The target is a DUF937 domain-containing protein from Pseudomonadota, possibly a single domain of it: MAFAPEKQQQIANFHAPLIVNVVNSLSDTSLRPGLEQVLKASAENGWENLVGAIRKVLKGQRDSSILKGLDEEDQIIIDAILKGIQNPATMPDPNQEADPSMAAPMLAQLISGASKGDTNALSMLGQMAEQMSTTQGDLARFSTLIKPLVDGERDIDKLCDKIGPTGESLIKAILEELSKLDLH

The starting design is a 121-residue nanobody: QVQLVESGGGLVQAGGSLRLSCAASGFTLSIAIVWWYRQAPGKEREWVAAIIVSRGSTWYADSVKGRFTISRDNAKNTVYLQMNSLKPEDTAVYYCNVRASLLLGPLAKYWGQGTQVTVSA

Folding the sequences together gives this model.
Amino acid sequence: MAFAPEKQQQIANFHAPLIVNVVNSLSDTSLRPGLEQVLKASAENGWENLVGAIRKVLKGQRDSSILKGLDEEDQIIIDAILKGIQNPATMPDPNQEADPSMAAPMLAQLISGASKGDTNALSMLGQMAEQMSTTQGDLARFSTLIKPLVDGERDIDKLCDKIGPTGESLIKAILEELSKLDLH
Amino acid sequence: QVQLVESGGGLVQAGGSLRLSCAASGFTLSIAIVWWYRQAPGKEREWVAAIIVSRGSTWYADSVKGRFTISRDNAKNTVYLQMNSLKPEDTAVYYCNVRASLLLGPLAKYWGQGTQVTVSA
């Protein structure tokens, strides 16, 4: 690769949730339905080449021909997946990239767009909610709040009624961003 | 609706400078990796520079290292490519490419339409 190992690792870390999901789905087939939803959405949003390569890995391919036609970032992602299959300790930590402050502006833009009839925003929110619902804890509980937020609910006491500290922090950040967007 | 608009291209003499901009609307670049690519006539598209916007980490292709600088302005939701010491070999259409991981996995990739850079001898 043309990149230093530190740079390759930073790109892999950026994609940690996907890498871990693919690798774990090889031994835990209960993860496959959720992974398929992610792959379908990704292919529809410009990542068809990467998704094709991931499907080859899921079918058992491990050779370098998988990398053919992939750009630099896609190759780094696939390489990290192949390394994670051989040695799970090399996989990036998906929790290091979960920062509520980084997600709140994106979620608020999607919620605002969906509330105004943007069907792409609504579709993306639906896909995200589906994925969150397959987890445990605050993200699963948060997934049920996406529809109320699109419908205009802004009361933090109602939104946080059954939410823990991590979810509450995300909700507060989202409400702050929405207040900016609602003013134009 | 996500839109990426490149600007700042044009005609410049060898040794000159240009600054390209990639401005985003409908999407916050702070959660993305932004790549600049270029494509000369009859050649394959190649990357030249990239930045992880949230961390500010950058890297460059060997052919432009030391001459090109990628930077960000989060307040303007814009990434820049400063191109110095331009050579005729830098003549190409330059594209910005934005790659984001949406929360919990779905990925999105957006391309701009490109801006022409022409470097005359």
């Amino acid at each position: 690769m043309a990149f230093a190992p530190e740079k390759q690792q930073q790109i892999a870390n950026f994609h940690a949730p996907l890498i871990v999901n693919v690798v774990n789905s090889l031994s835990d087939t209960s993860l496959r339905p959720g992974l398929e939803q992610v792959l379908k959405a990704s292919a529809e949003n410009g990542w068809e080449n990467l998704v094709g390569a991931i499907r080859k890995v899921l079918k058992g391919q491990r050779d370098s021909s998988i990398l053919k036609g992939l750009d630099e970032e896609d190759q780094i992602i696939i390489d990290a997946i192949l390394k994670g299959i051989q040695n799970p300790a090399t996989m990036p930590d998906p929790n290091q990239e979960a920062d509520p402050s980084m997600a709140a502006p994106m979620l608020a833009q999607l919620i605002s767009g969906a509330s105004k009839g943007d069907t792409n925003a609504l579709s993306m929110l639906g896909q995200m909610a589906e994925q969150m619902s397959t987890t445990q804890g605050d993200l699963a509980r948060f997934s049920t709040l996406i529809k109320p937020l699109v419908d205009g609910e802004r009361d933090i006491d109602k939104l946080c009624d059954k939410i823990g500290p991590t979810g509450e922090s995300l909700i507060k950040a989202i409400l702050e961003e929405l207040s900016k967007l609602d003013l134009h | 609706q996500v839109q990426l608009v490149e600007s700042g291209g044009g005609l410049v003499q060898a040794g000159g400078s240009l600054r390209l901009s990639c401005a985003a609307s409908g999407f916050t670049l702070s959660i993305a990796i932004v790549w600049w690519y270029r494509q000369a006539p009859g050649k394959e598209r190649e990357w030249v520079a990239a930045i992880i916007v949230s961390r500010g980490s950058t890297w460059y292709a060997d052919s432009v290292k030391g001459r090109f600088t990628i930077s960000r302005d989060n307040a303007k939701n814009t990434v820049y490519l400063q191109m110095n010491s331009l050579k005729p070999e830098d003549t190409a259409v330059y594209y910005c490419n934005v790659r984001a991981s949406l929360l919990l996995g779905p990925l999105a990739k957006y391309w701009g339409q490109g801006t022409q850079v022409t470097v005359s001898a």

Numbering runs sequentially along each chain, not by an antibody scheme. All structures and outcomes here are computed predictions, untested by experiment.

The nanobody rests on a largely helical surface. Its CDR1 and CDR2 loops meet the target's K7, Q10, I11 and F14, with CDR1 also reaching M106. CDR3 lays leucines against the target's M124, M128 and M132, while its R99 and K109 form salt bridges in the acidic patch of D71, E73 and D74. Each variant is compared with the reference, the best design so far.

What does I33V in CDR1 do? The modelled interaction gets weaker. Isoleucine packs against the target's I11 and F14, whereas the valine variant has no reliable pose. Being one carbon shorter, valine may fill that hydrophobic space less well.

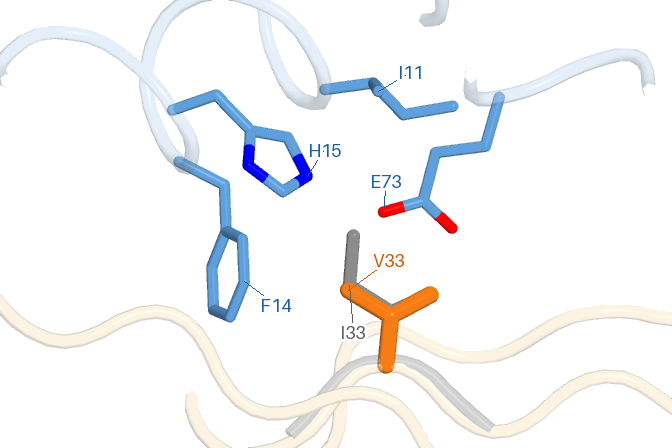
I33V on the earlier pose, with the old side chain gray, the new one orange and target I11, F14, H15 and E73 blue. Throughout, dashed lines are the polar contacts of just the one model drawn; some don't hold up in repeat predictions, and the text doesn't count them.

How does T58Y in CDR2 fare? It strengthens the modelled interaction and becomes the reference. Threonine's backbone hydrogen bond to target K7 disappears, and tyrosine makes no lasting contact. The nanobody's R55 and W59 now engage target Q10 while packing on F3 is lost, so the benefit may be indirect.

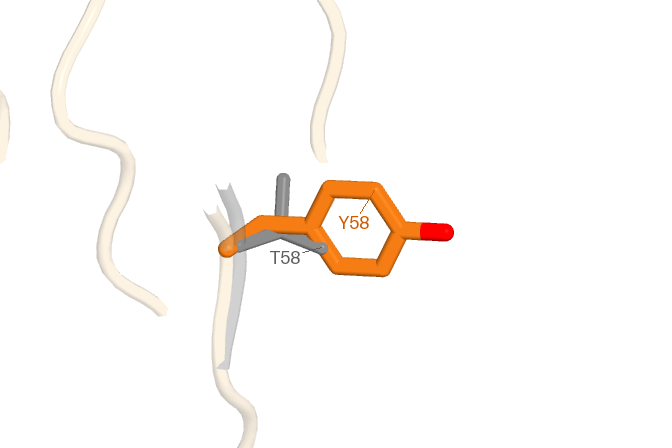
T58Y, with the old binder laid onto the new pose.

What about L107K in CDR3? The modelled interaction weakens. In the reference, this leucine lies against the target's M124, Q127 and M128. Lysine instead reaches N45 and W47 and forms salt bridges with D71 and D74. The pose shifts and the nanobody's W35 loses its hydrogen bond to target E73, so the new charge pairs may come at the expense of the overall fit.

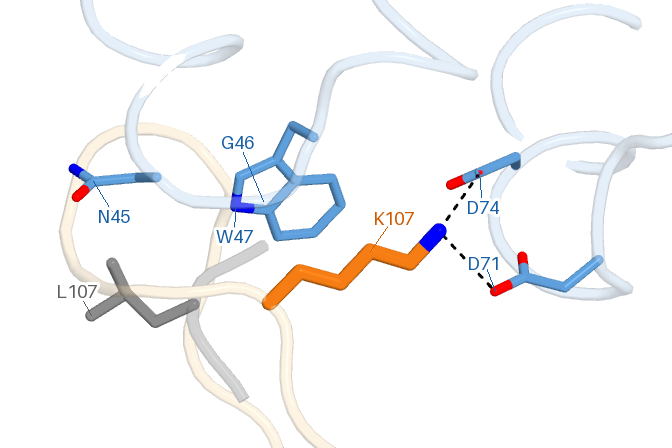
L107K, with the old binder on the new pose, beside target N45, W47, D71 and D74.

How does I33F compare? The modelled interaction is much weaker, with no dependable pose. Phenylalanine is hydrophobic, but its ring may be too bulky for isoleucine's place against target I11 and F14.

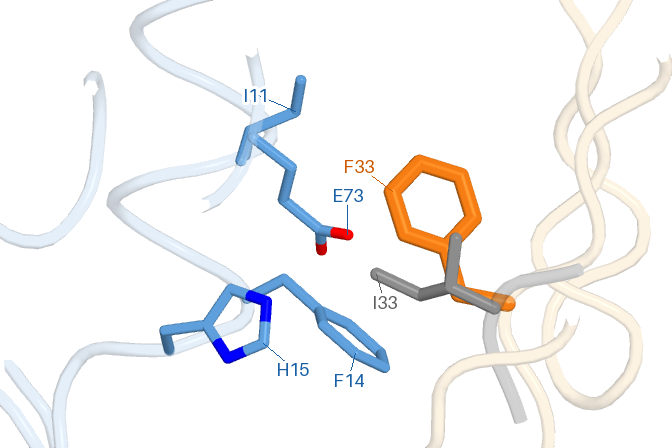
I33F near target I11, F14, H15 and E73.

What follows from G105F in CDR3? The modelled interaction holds about level, and the reference stays. Glycine only grazes the target's P17 and Q131, while phenylalanine packs against M128. The nanobody's R55 loses its hydrogen bond to target Q10, perhaps offsetting that gain.

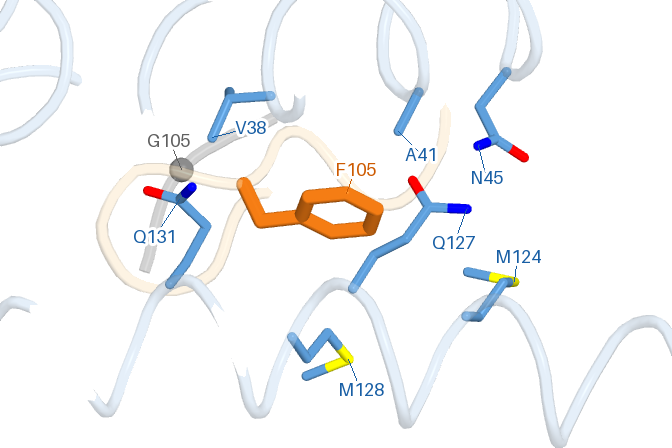
G105F near target M124, Q127, M128 and Q131.

What happens with L107H? There is little change in the modelled interaction, so leucine remains. Histidine keeps the packing on target M124 and Q127 but not M128, and the nanobody's R55 again lets go of Q10. This partly polar spot seems to accept a mostly neutral ring.

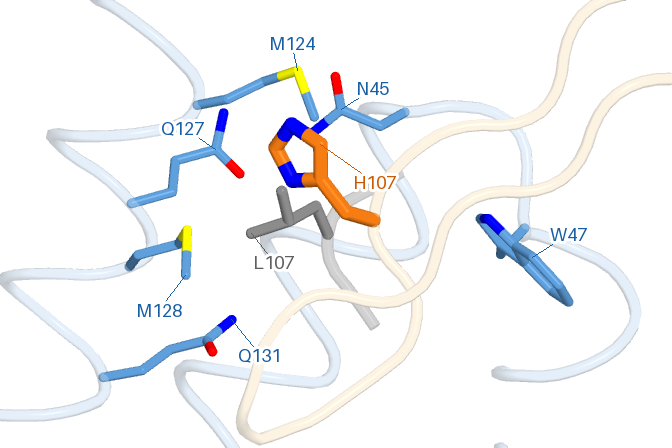
L107H near target M124, Q127 and M128.

What is the effect of K109I in CDR3? The modelled interaction weakens sharply, and no pose is trustworthy. Lysine has a backbone hydrogen bond with the target's N45, packs on G46 and W47, and pairs with D71 and D74. Isoleucine lacks the charge for that pairing, a likely cause.

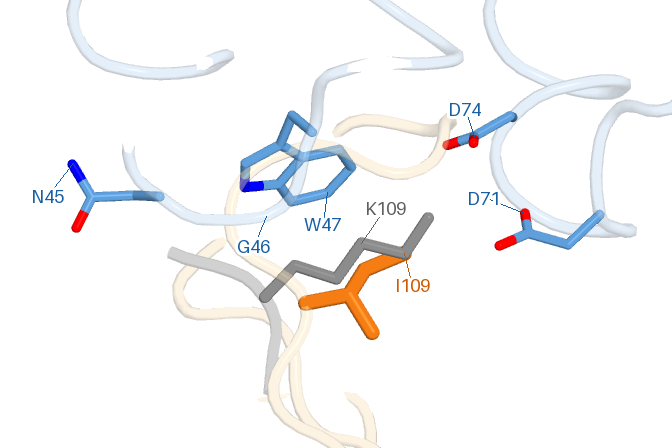
K109I on the earlier pose, near target W47, D71 and D74.

Where does I33P lead? To a far weaker modelled interaction, without a credible pose. Proline has less reach toward target I11 and F14 than isoleucine, and it may also distort the backbone.

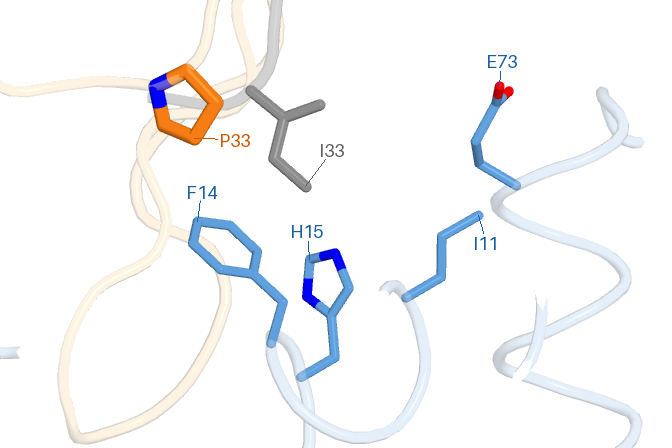
I33P near target I11 and F14.

And K109D? The modelled interaction becomes much weaker, and the placement is uncertain. Aspartate would put a negative charge where lysine pairs with the target's D71 and D74, probably turning attraction into repulsion.

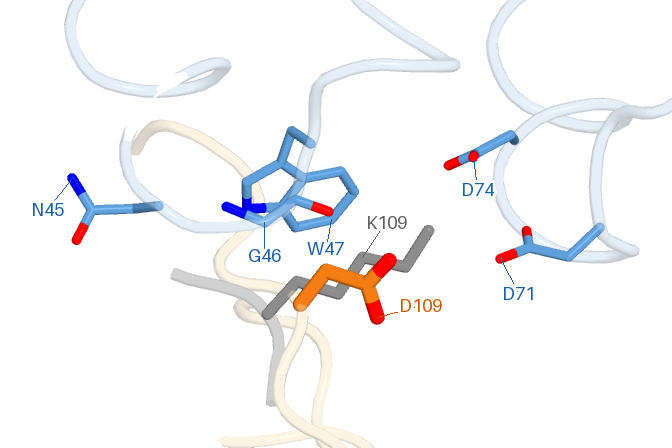
K109D on the earlier pose, near target N45, D71 and D74.

What do I31P/W59L/L102I do together? They greatly weaken the modelled interaction and leave no reliable pose. In the reference, I31 packs on target M106, W59 on target K7 and Q10, and L102 on target L107 and M128. Contacts in every CDR are at stake, so no single substitution can be blamed.

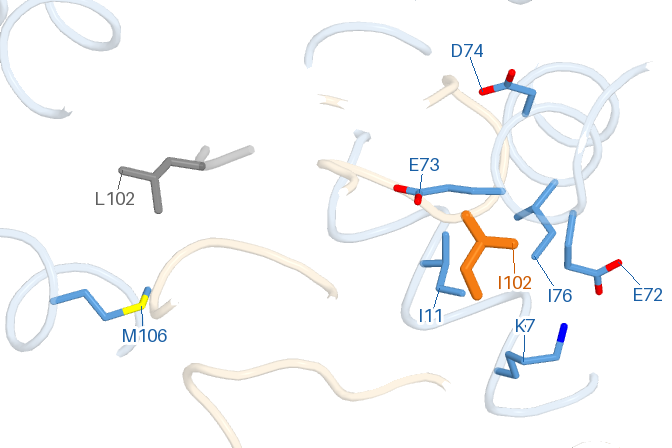
L102I on the earlier pose, with target residues including I11, E73 and M106.

How does L104E in CDR3 turn out? The modelled interaction is far weaker, and the complex cannot be placed with confidence. Leucine sits against the target's M132 and L139, hydrophobic neighbours that would offer a carboxylate little compensation for shedding water.

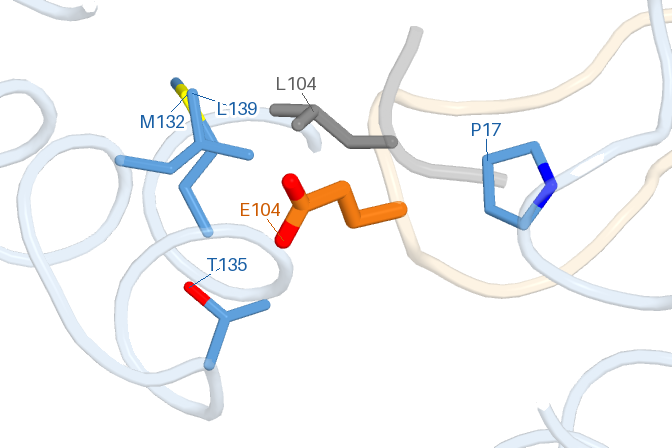
L104E near target M132, T135 and L139.

How does L104A turn out? The modelled interaction gets stronger, making this the reference. Alanine gives up target L139, keeps M132 and adds Q131. A small, uncharged side chain may let the loop settle closer to that helix.

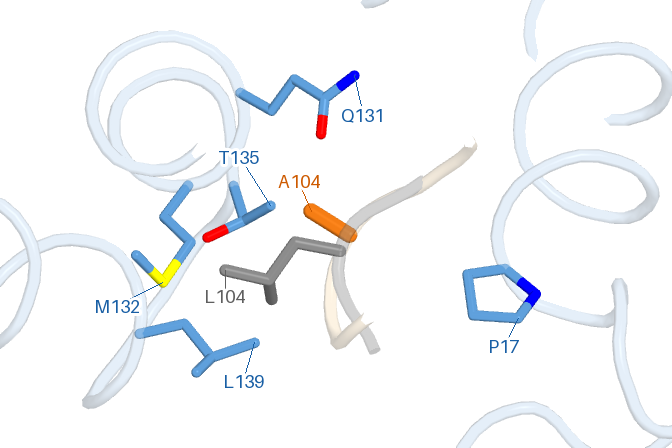
L104A near target Q131, M132 and L139.

What comes of L103F in CDR3? The modelled interaction barely moves, and the substitution is not kept. Leucine touches target L139, and phenylalanine adds P100 and M132. The nanobody's L102 loses its packing on target L107, so contacts seem to be traded overall.

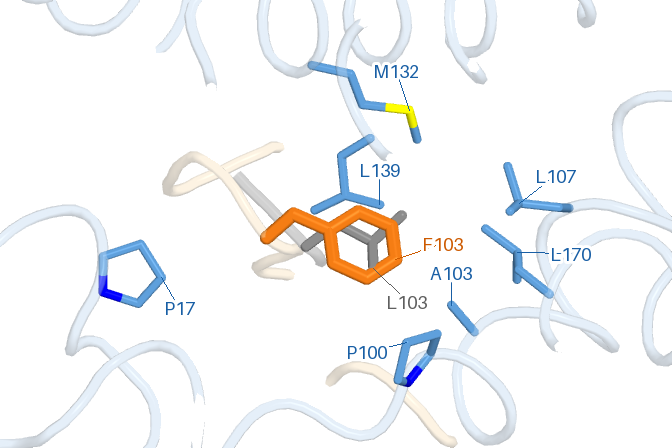
L103F near target P100, M132 and L139.

What is the result of I31M/S57H/L107N? A much weaker modelled interaction. M31 spreads from target M106 onto M102, A103 and P105, and H57 keeps serine's hydrogen bond to Q10. However, N107 leaves target Q127 and M128 for W47, the pose shifts, and the nanobody's L102 and P106 lose hydrophobic contacts. Disturbed CDR3 packing is a plausible cause, though no substitution is isolated.

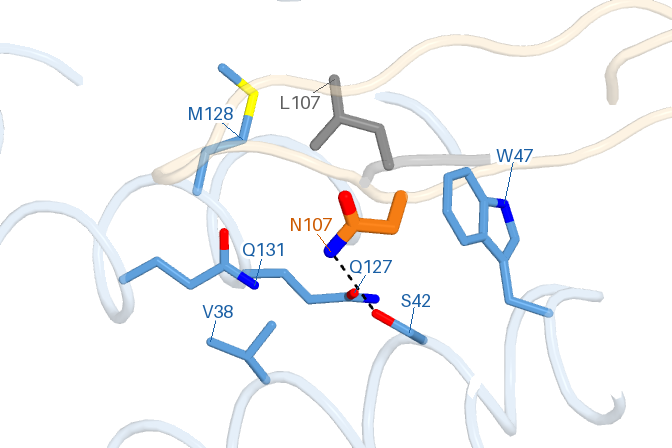
L107N near target W47, Q127 and M128.

What do S57Y/P106I/A108V bring? The modelled interaction grows stronger, and all are carried into the new reference. Serine at 57 hydrogen-bonds to target Q10, whereas tyrosine packs along E6, K7 and Q10 and bonds to K7's backbone. Position 106 trades the target's L18, W47 and Q131 for V38 and A41. Where alanine only brushed target N45 and W47, V108 packs on the first and makes a backbone hydrogen bond to the second. The nanobody's L107 also gains target S42. The larger side chains appear to fit these helices well, but the credit cannot be divided.

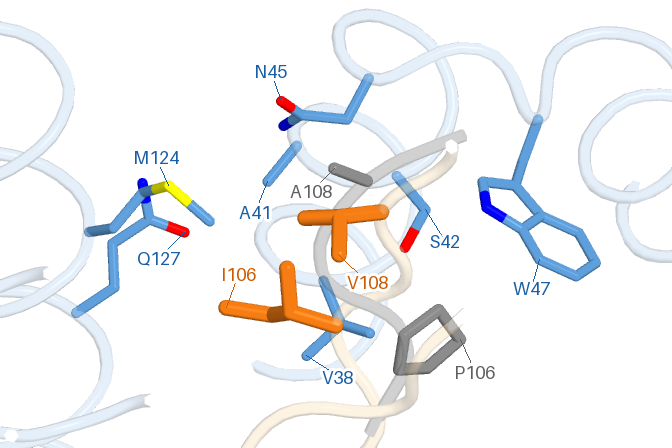
P106I and A108V near target V38, A41, N45 and W47.

How do I52F/W59Y/L107I compare? The modelled interaction weakens greatly. F52 adds target I11 to the Q10 and F14 that isoleucine touches, while Y59 keeps K7 but loses I11. I107 retains target S42 and W47 but lacks leucine's contacts with H15 and L18, and the nanobody's Y57 loses its hold on K7. Poorer fit at several sites may add up, with individual shares unknown.

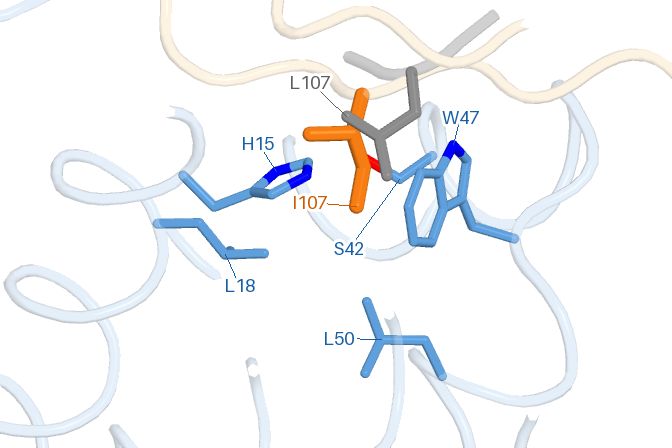
L107I near target H15, L18, S42 and W47.

What does L103F do in the current reference? It leaves the modelled interaction about the same and is not adopted. Both side chains pack on target L107, with phenylalanine exchanging M132 for M128, and the nanobody's A104 loses target Q131. Either hydrophobic shape seems acceptable.

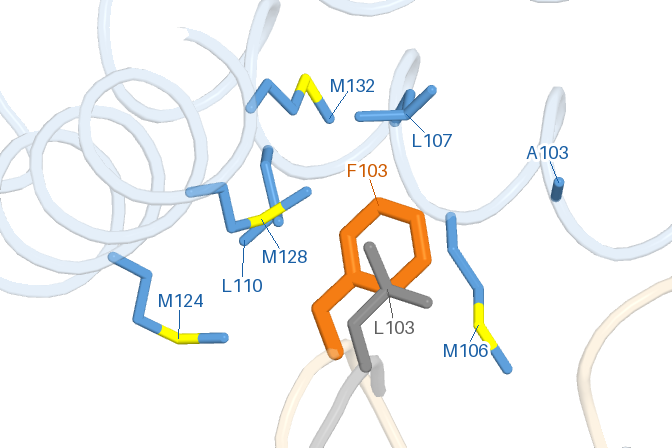
L103F near target L107, M128 and M132.

What about S54E in CDR2? The modelled interaction is essentially unchanged, so serine stays. Serine has no persistent target contact and glutamate only skims M102, suggesting a position at the edge of the interface.

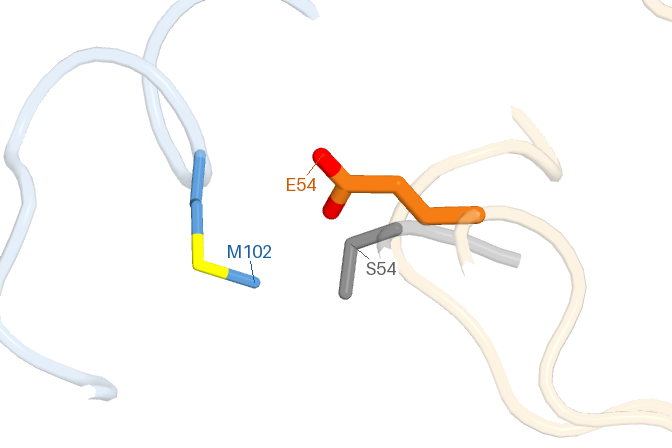
S54E near target M102.

The best design carries S57Y/T58Y/L104A/P106I/A108V. Its modelled interaction is far stronger than the starting design's, and its interface is predicted with confidence.

Its sequence is: QVQLVESGGGLVQAGGSLRLSCAASGFTLSIAIVWWYRQAPGKEREWVAAIIVSRGYYWYADSVKGRFTISRDNAKNTVYLQMNSLKPEDTAVYYCNVRASLLAGILVKYWGQGTQVTVSA

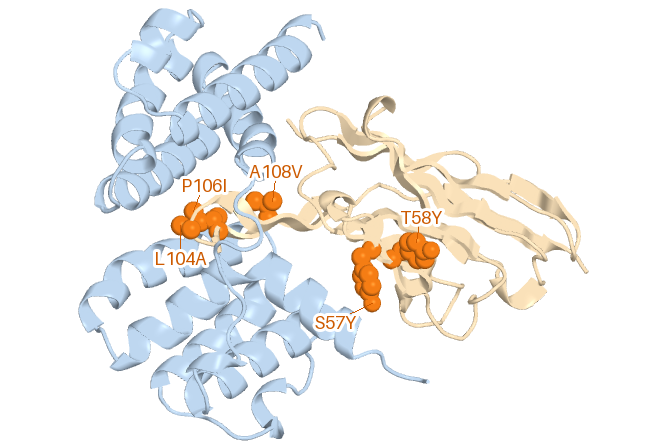
The final complex, with the target pale blue, the binder pale orange and the side chains that differ from the start as orange spheres.

The predictions favor a binder that combines close hydrophobic packing with positive charge near the target's acidic loop. In CDR1, F27 and I31 cover target M106, and position 33 prefers isoleucine against F14 over valine, phenylalanine or proline. Nanobody W35 hydrogen-bonds to target E73. In CDR2, I52, Y57 and W59 cover the target helix from E6 to F14, and tyrosine is favored at 58 without a steady contact of its own.

In CDR3, R99 pairs with target D71 and E73. Position 109 favors lysine over isoleucine or aspartate, although in the final model it holds target N45, G46 and W47 without a salt bridge. Hydrophobic residues at 102 and 103 meet the target's methionines, and 104 does best with small, uncharged alanine. Nanobody I106, L107 and V108 fit along the target from V38 to W47, with I106 and V108 supported only as part of a group with Y57. The predictions argue against glutamate at 104 and lysine at 107, and show no gain from extra bulk at 103 or 105.